The binder covers a surface of a putative pterin-4-alpha-carbinolamine dehydratase where an exposed strand runs beside a largely hydrophobic helix face, with aromatic and acidic side chains around the rim.

Target sequence: MVEQLSPAEREDALEGLPEWDHDDARDAITRTFTFDDFSQAFAFMTQVALLAEKADHHPEWSNVYNRVDILLTTHDAGGLSERDVEMAQAIDALVD

Starting minibinder, 83 residues: SELDSLEKRFGPGGITFRMELPGEMSESELRLQIAGARLMLEYFRRLKEKYKNDPVKAASLQDAIENLEETLEELERRLAAAQ

Folding the sequences together gives this model.
């Protein structure tokens, strides 16, 4: 069973995820990715889909043409967990 | 946001996605978006089959599928109007 991060654990994790914003109400992290066009946004979404399949952990996300919004949280844990942190790191690696 | 709204409707463990369109799109942008939306639709249909025995995930995936189907209908209407 995956557990929600304690506030101290969350603070430590977020130091490694400076591009992600934390939403206290849902204990989730979000990041907006903007690309030159839909082609690049779609390629990114394909890569994220593959990461999510491999991890068996799927984001909440949306797309408007060249923009992709991603939200990560672990519903079974009641909030942010190590699975979200690991997924955020993997997603960052696609664009860094 | 729309992501938050979908999560509240389906509860914990859902897989949510929405595709939204900008106000104006060129004919070439419409054709590309149609191709992308069709591929995403196939992807979420495959995920729904994978998670068919998980009611929360299946329901949220069905909602993503319906959003993509509606988005495709709108894209086709815009493409027809642009021609």
């Amino acid at each position: 069973m995956v557990e929600q991060l304690s506030p101290a654990e969350r603070e430590d994790a977020l130091e490694g995820l400076p591009e992600w914003d934390h939403d206290d109400a849902r204990d989730a992290i979000t990041r907006t990715f903007t690309f030159d066009d839909f082609s690049q946004a779609f390629a990114f979404m394909t890569q994220v889909a593959l990461l999510a399949e491999k991890a068996d952990h799927h984001p909440e996300w949306s797309n408007v043409y060249n923009r992709v919004d991603i939200l990560l949280t672990t519903h079974d844990a009641g909030g942010l967990s190590e699975r979200d942190v690991e997924m955020a790191q993997a997603i960052d690696a696609l664009v860094d | 946001s729309e992501l938050d709204s979908l999560e509240k409707r389906f509860g914990p463990g859902g897989i949510t996605f929405r595709m939204e369109l900008p106000g104006e799109m060129s004919e070439s942008e419409l054709r590309l978006q149609i191709a992308g939306a069709r591929l995403m639709l196939e992807y979420f249909r495959r995920l729904k089959e994978k998670y068919k025995n998980d009611p929360v995930k299946a329901a949220s995936l069905q909602d993503a599928i319906e959003n993509l189907e509606e988005t495709l209908e709108e894209l086709e209407r815009r493409l027809a109007a642009a021609q």

All structures and binding effects here are model predictions, so experiments might show something different. Each trial makes one substitution in the working design, our best sequence so far.

Is binding worse or better with K50T, where a lysine on the binder's second helix forms a salt bridge with target Glu53?

Prediction: Worse. Thr50 finds no lasting partner and the binder shifts, probably because threonine is short and uncharged.

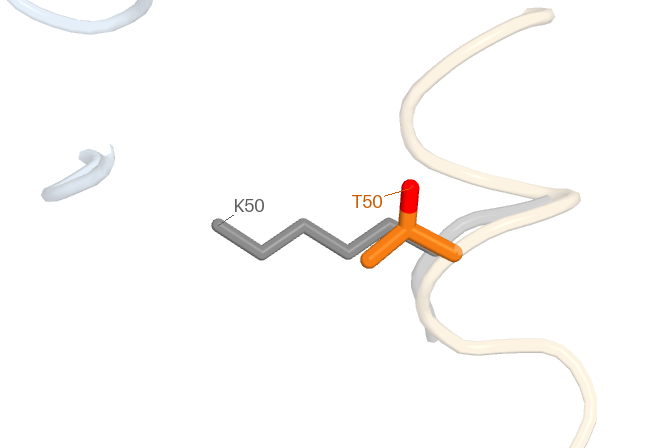
K50T, with the old binder overlaid on the new pose; close-ups show old side chains in gray, new in orange and any target residues in blue. Dashes in these pictures mark polar contacts in a single prediction; some don't hold up in repeat predictions, and the text doesn't count them.

How does E20I affect recognition? Glu20, on the binder's strand, pairs its backbone with target Asn63 and touches Val64.

Prediction: Recognition suffers. Ile20 keeps both contacts, so they don't explain the decline, though the binder shifts and its Lys50 salt bridge opens.

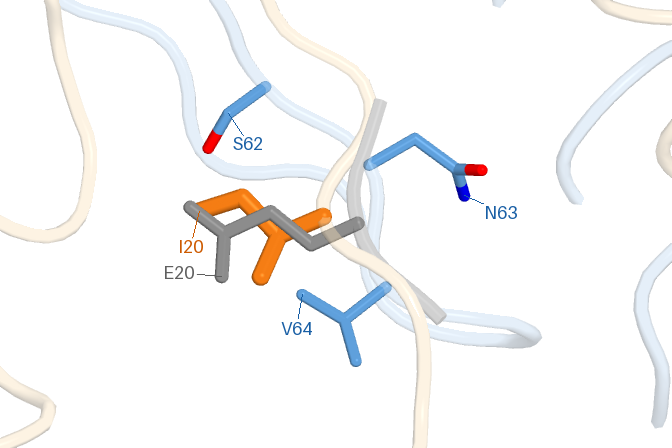
E20I beside target Ser62, Asn63 and Val64.

Does Q33A, which trims a second-helix glutamine resting on target Phe38, make a stronger binder?

Prediction: No, a weaker one. Ala33 still touches Phe38, but the binder moves and its Glu29 leaves target Tyr65. The longer side chain may steady this end of the helix.

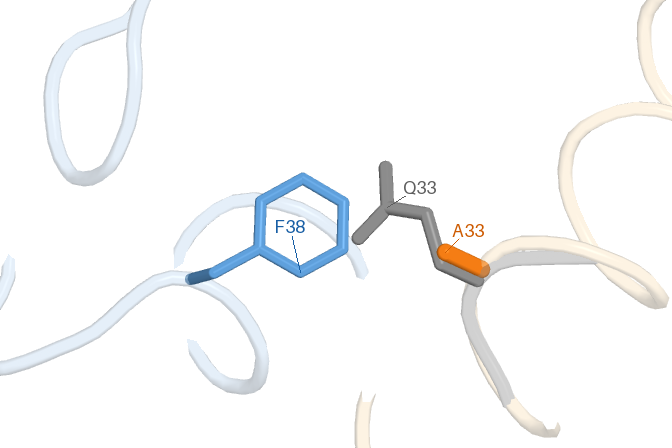
Q33A beside target Phe38, with the old binder overlaid on the new pose.

Is binding worse or better with R18P? The backbone of binder Arg18, in the strand, hydrogen-bonds to target Trp61 and Asn63.

Prediction: Far worse. No reliable bound arrangement emerges. Proline lacks an amide hydrogen and constrains the backbone, which probably breaks the strand pairing.

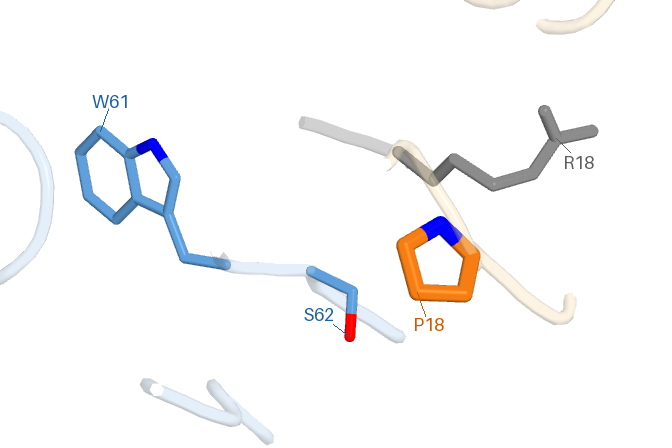
R18P overlaid on the earlier pose, beside target Trp61 and Ser62.

What does F17D do to recognition? Phe17, on the binder's strand, nestles against target Met45, Trp61 and Asn63.

Prediction: Recognition suffers greatly. The binder cannot be placed with confidence, plausibly because a charge replaces a ring in largely nonpolar surroundings.

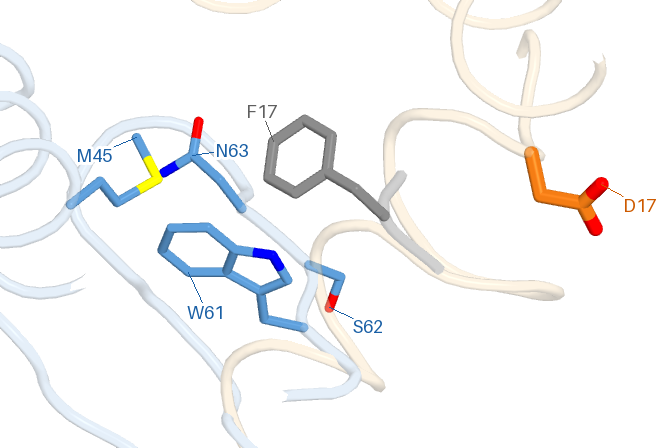
F17D overlaid on the earlier pose, beside target Met45, Trp61, Ser62 and Asn63.

Does P22I, replacing a loop proline that lies against target Tyr65, strengthen binding?

Prediction: No, it weakens it sharply. There is no convincing complex. Proline's rigid ring may both shape the loop and give the tyrosine a surface to stack on.

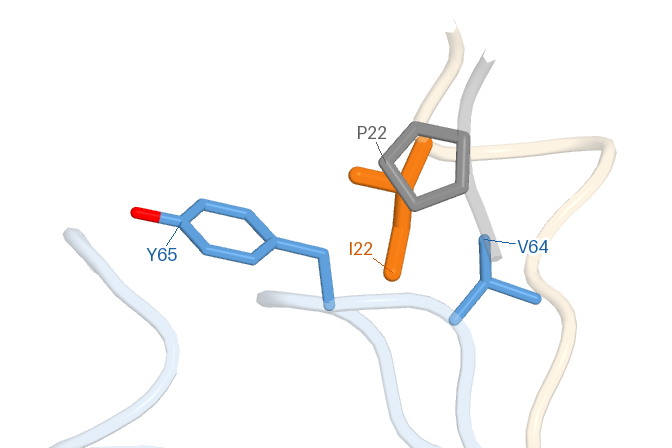
P22I overlaid on the earlier pose, beside target Val64 and Tyr65.

Is binding worse or better with F17W, which enlarges the ring facing target Met45, Trp61 and Asn63?

Prediction: Worse. Trp17 has the same partners, so the contacts offer no clear cause. Perhaps the bulkier ring fits less comfortably.

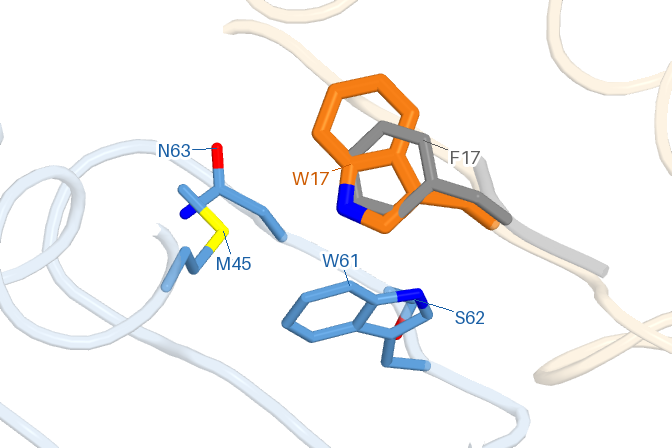
F17W beside target Met45, Trp61, Ser62 and Asn63.

How does recognition respond to E20V, back at the strand glutamate that meets target Asn63 and Val64?

Prediction: It suffers. The binder shifts, and Val20 touches target Tyr65 instead, losing the backbone bond. Valine and isoleucine ordinarily suit strands, so that preference seems insufficient here.

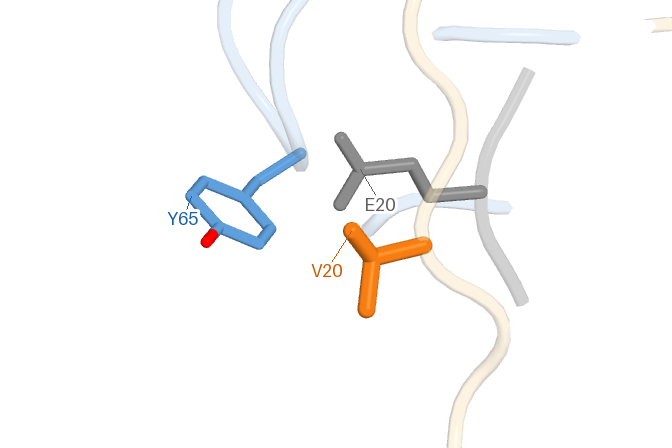
E20V beside target Tyr65, with the old binder overlaid on the new pose.

Is the I15M variant a stronger binder? Ile15 sits in a binder loop, against target His58.

Prediction: Yes, stronger. Met15 also touches His58, and its flexible, unbranched chain may settle there more easily, though the contacts alone cannot tell us. I15M enters the working design.

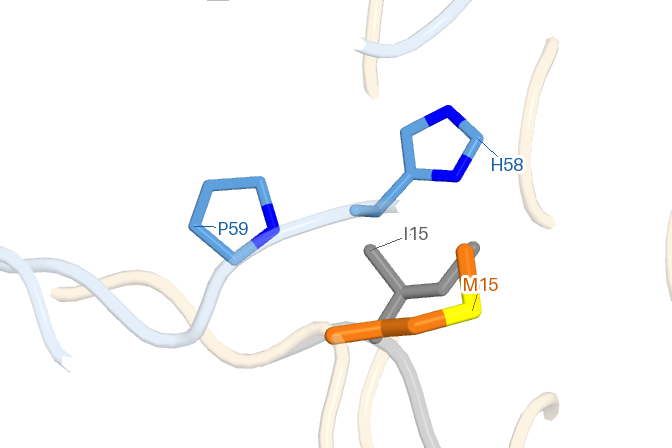
I15M beside target His58 and Pro59.

Is binding worse or better with F17Y, which adds a hydroxyl to the ring touching target Met45, Trp61 and Asn63?

Prediction: Worse. Tyr17 keeps Met45 and Trp61 but loses Asn63. Together with aspartate and tryptophan, this suggests a site suited to a nonpolar ring of phenylalanine's size.

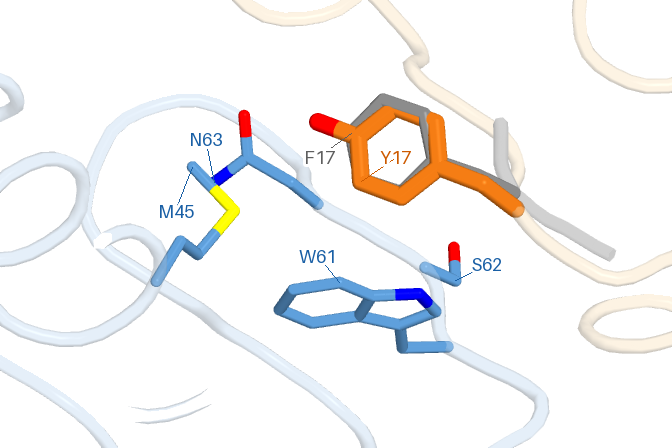
F17Y beside target Met45, Trp61, Ser62 and Asn63.

What happens to recognition with L61F? Leu61, on the binder's third helix, has no persistent contact with the target.

Prediction: It improves. Phe61 reaches target His58, which binder Met15 now leaves. Farther off, binder Leu6, Arg9 and Phe10 gain contacts with target Leu71, Thr32 and Thr30, respectively. Ring-to-ring packing may explain the gain, perhaps helped by those adjustments. We carry L61F forward.

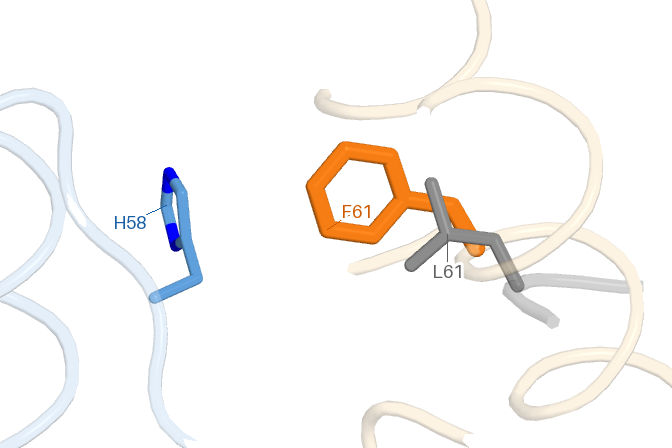
L61F beside target His58.

Does L39W, at a second-helix leucine leaning on target Phe42, give a stronger binder?

Prediction: Yes, stronger. Trp39 retains Phe42 and extends to target Thr46 and Ala49, probably burying more of that helix face under its broad ring system. L39W joins the working design.

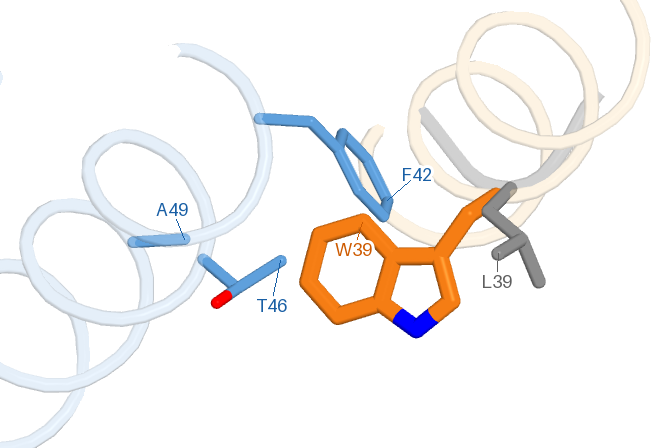
L39W beside target Phe42, Thr46 and Ala49.

Is binding worse or better with Y51K? Tyr51, on the binder's second helix, touches and hydrogen-bonds to target Asp56.

Prediction: Neither; about the same. Lys51 forms a salt bridge with Asp56, apparently trading one polar interaction for another. We keep tyrosine.

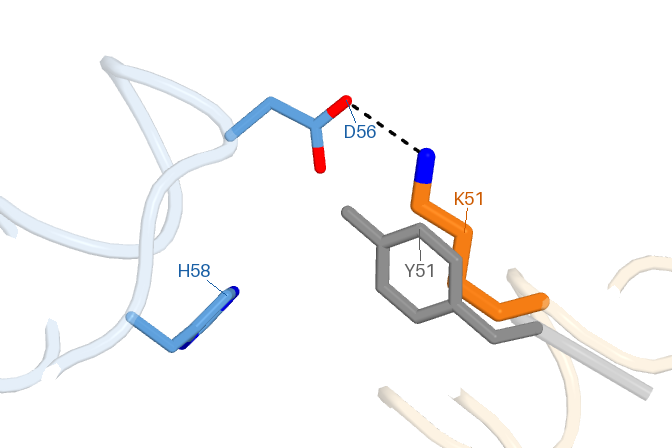
Y51K beside target Asp56 and His58.

How does W39F affect recognition, given that the binder's tryptophan spans target Phe42, Thr46 and Ala49?

Prediction: Recognition suffers. Phe39 holds the first two but misses Ala49, and binder Gly14 loses a backbone hydrogen bond to target Glu60. Reach seems to matter, and tryptophan stays.

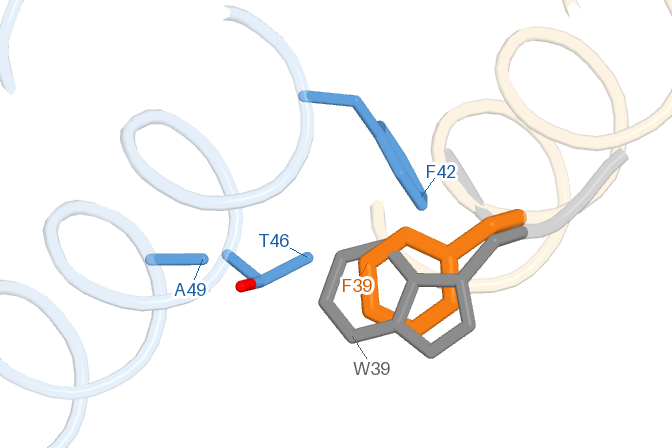
W39F beside target Phe42, Thr46 and Ala49.

Is the E29Q variant a stronger binder? Glu29, on the binder's second helix, lies against target Tyr65 and hydrogen-bonds to it.

Prediction: No, it binds about as well. Gln29 preserves both interactions, suggesting that the charge is dispensable. The working design retains glutamate.

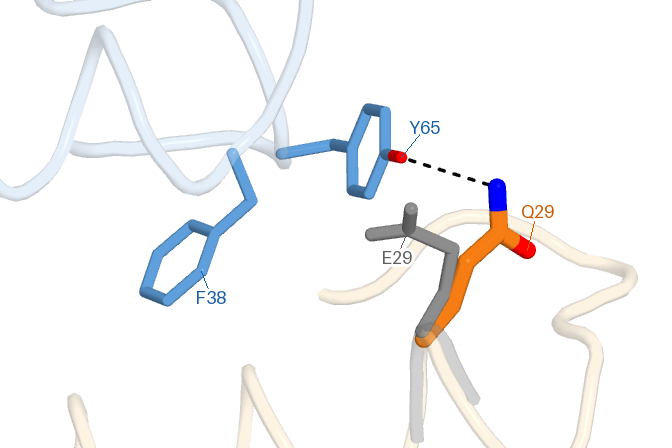
E29Q beside target Phe38 and Tyr65.

Is binding worse or better with M19K, where a methionine on the binder's strand presses against target Phe38?

Prediction: Far worse. The binder's placement becomes uncertain. Lysine is similarly long and flexible, but its charge is probably costly to bury here.

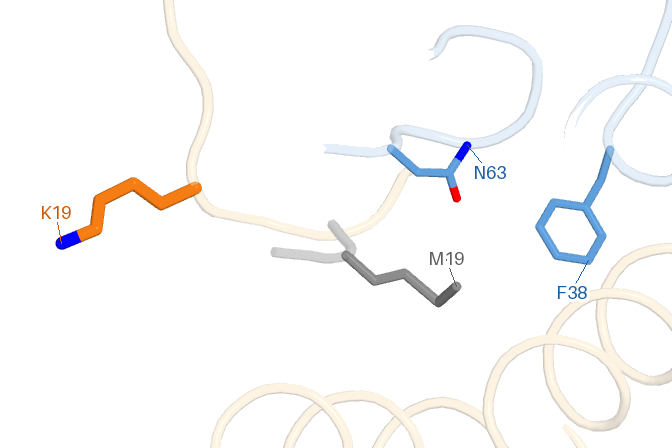
M19K overlaid on the earlier pose, beside target Phe38 and Asn63.

What does E29F do to recognition, putting a ring where glutamate touches and hydrogen-bonds to target Tyr65?

Prediction: Recognition suffers. Phe29 still touches Tyr65 but cannot make the hydrogen bond, and binder Lys50 loses its salt bridge. Since glutamine is tolerated, a polar partner for Tyr65 appears useful.

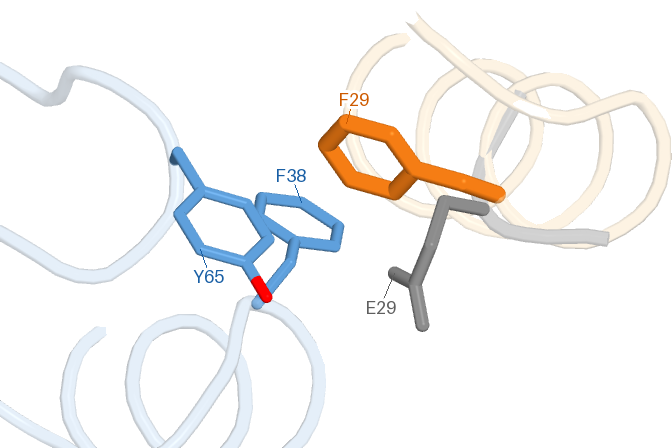
E29F beside target Phe38 and Tyr65.

Does L3V strengthen binding? In the working design, Leu3 sits in the binder's opening loop without a steady target partner.

Prediction: No, binding is about the same. Val3 has no partner either, which probably explains the indifference. Leucine stays.

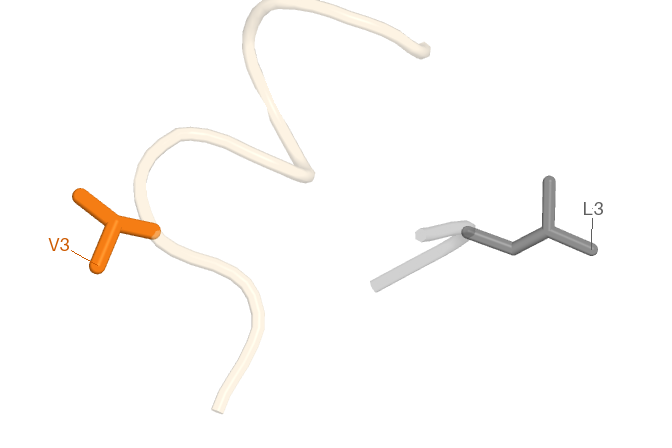
L3V, with the old binder overlaid on the new pose.

Is binding worse or better with F10N? Phe10, on the binder's first helix, touches target Thr30, Glu60, Trp61, Asp69, Ile70 and Leu71.

Prediction: Neither; essentially unchanged. Yet Asn10 makes no lasting contact, and binder Leu6 also leaves target Asp23, Arg26 and Leu71. The contacts don't explain this tolerance; the patch may contribute less than its size suggests. We keep phenylalanine.

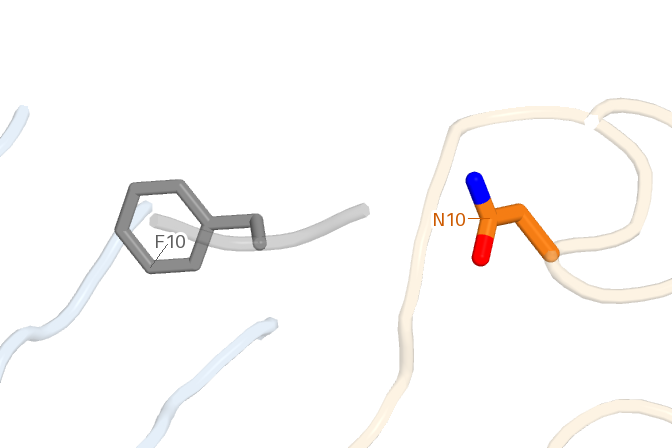
F10N, with the old binder overlaid on the new pose.

The best design overall carries I15M, L61F and L39W, and is predicted to bind far better than the start, with a confidently modelled interface.

Final sequence: SELDSLEKRFGPGGMTFRMELPGEMSESELRLQIAGARWMLEYFRRLKEKYKNDPVKAASFQDAIENLEETLEELERRLAAAQ

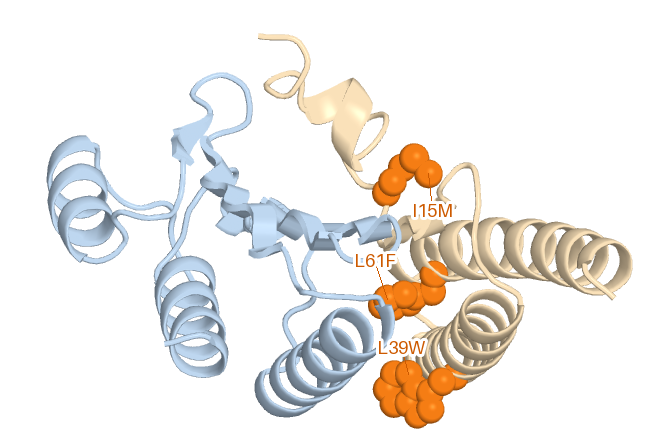
The final complex, with the target pale blue, the binder pale orange and the side chains from I15M, L39W and L61F as orange spheres.

So what does this target want? The predictions favor a binder whose backbone at positions 16, 18 and 20 pairs with target Trp61 and Asn63. Along that stretch they favor phenylalanine at 17 against target Met45 and Trp61, methionine at 19 against target Phe38, and proline at 22 against target Tyr65. Near target His58, they prefer methionine at binder position 15 and phenylalanine at 61.

On the binder's second helix, they favor tryptophan at 39 across target Phe42, Thr46 and Ala49, glutamine at 33 beside target Phe38, and lysine at 50 opposite target Glu53. Position 29 can offer glutamate or glutamine to target Tyr65, and position 51 tyrosine or lysine to target Asp56.

The same predictions argue against proline at binder position 18, aspartate or larger rings at 17, lysine at 19, isoleucine or valine at 20, a nonpolar ring at 29, and smaller side chains at 33, 39 and 50.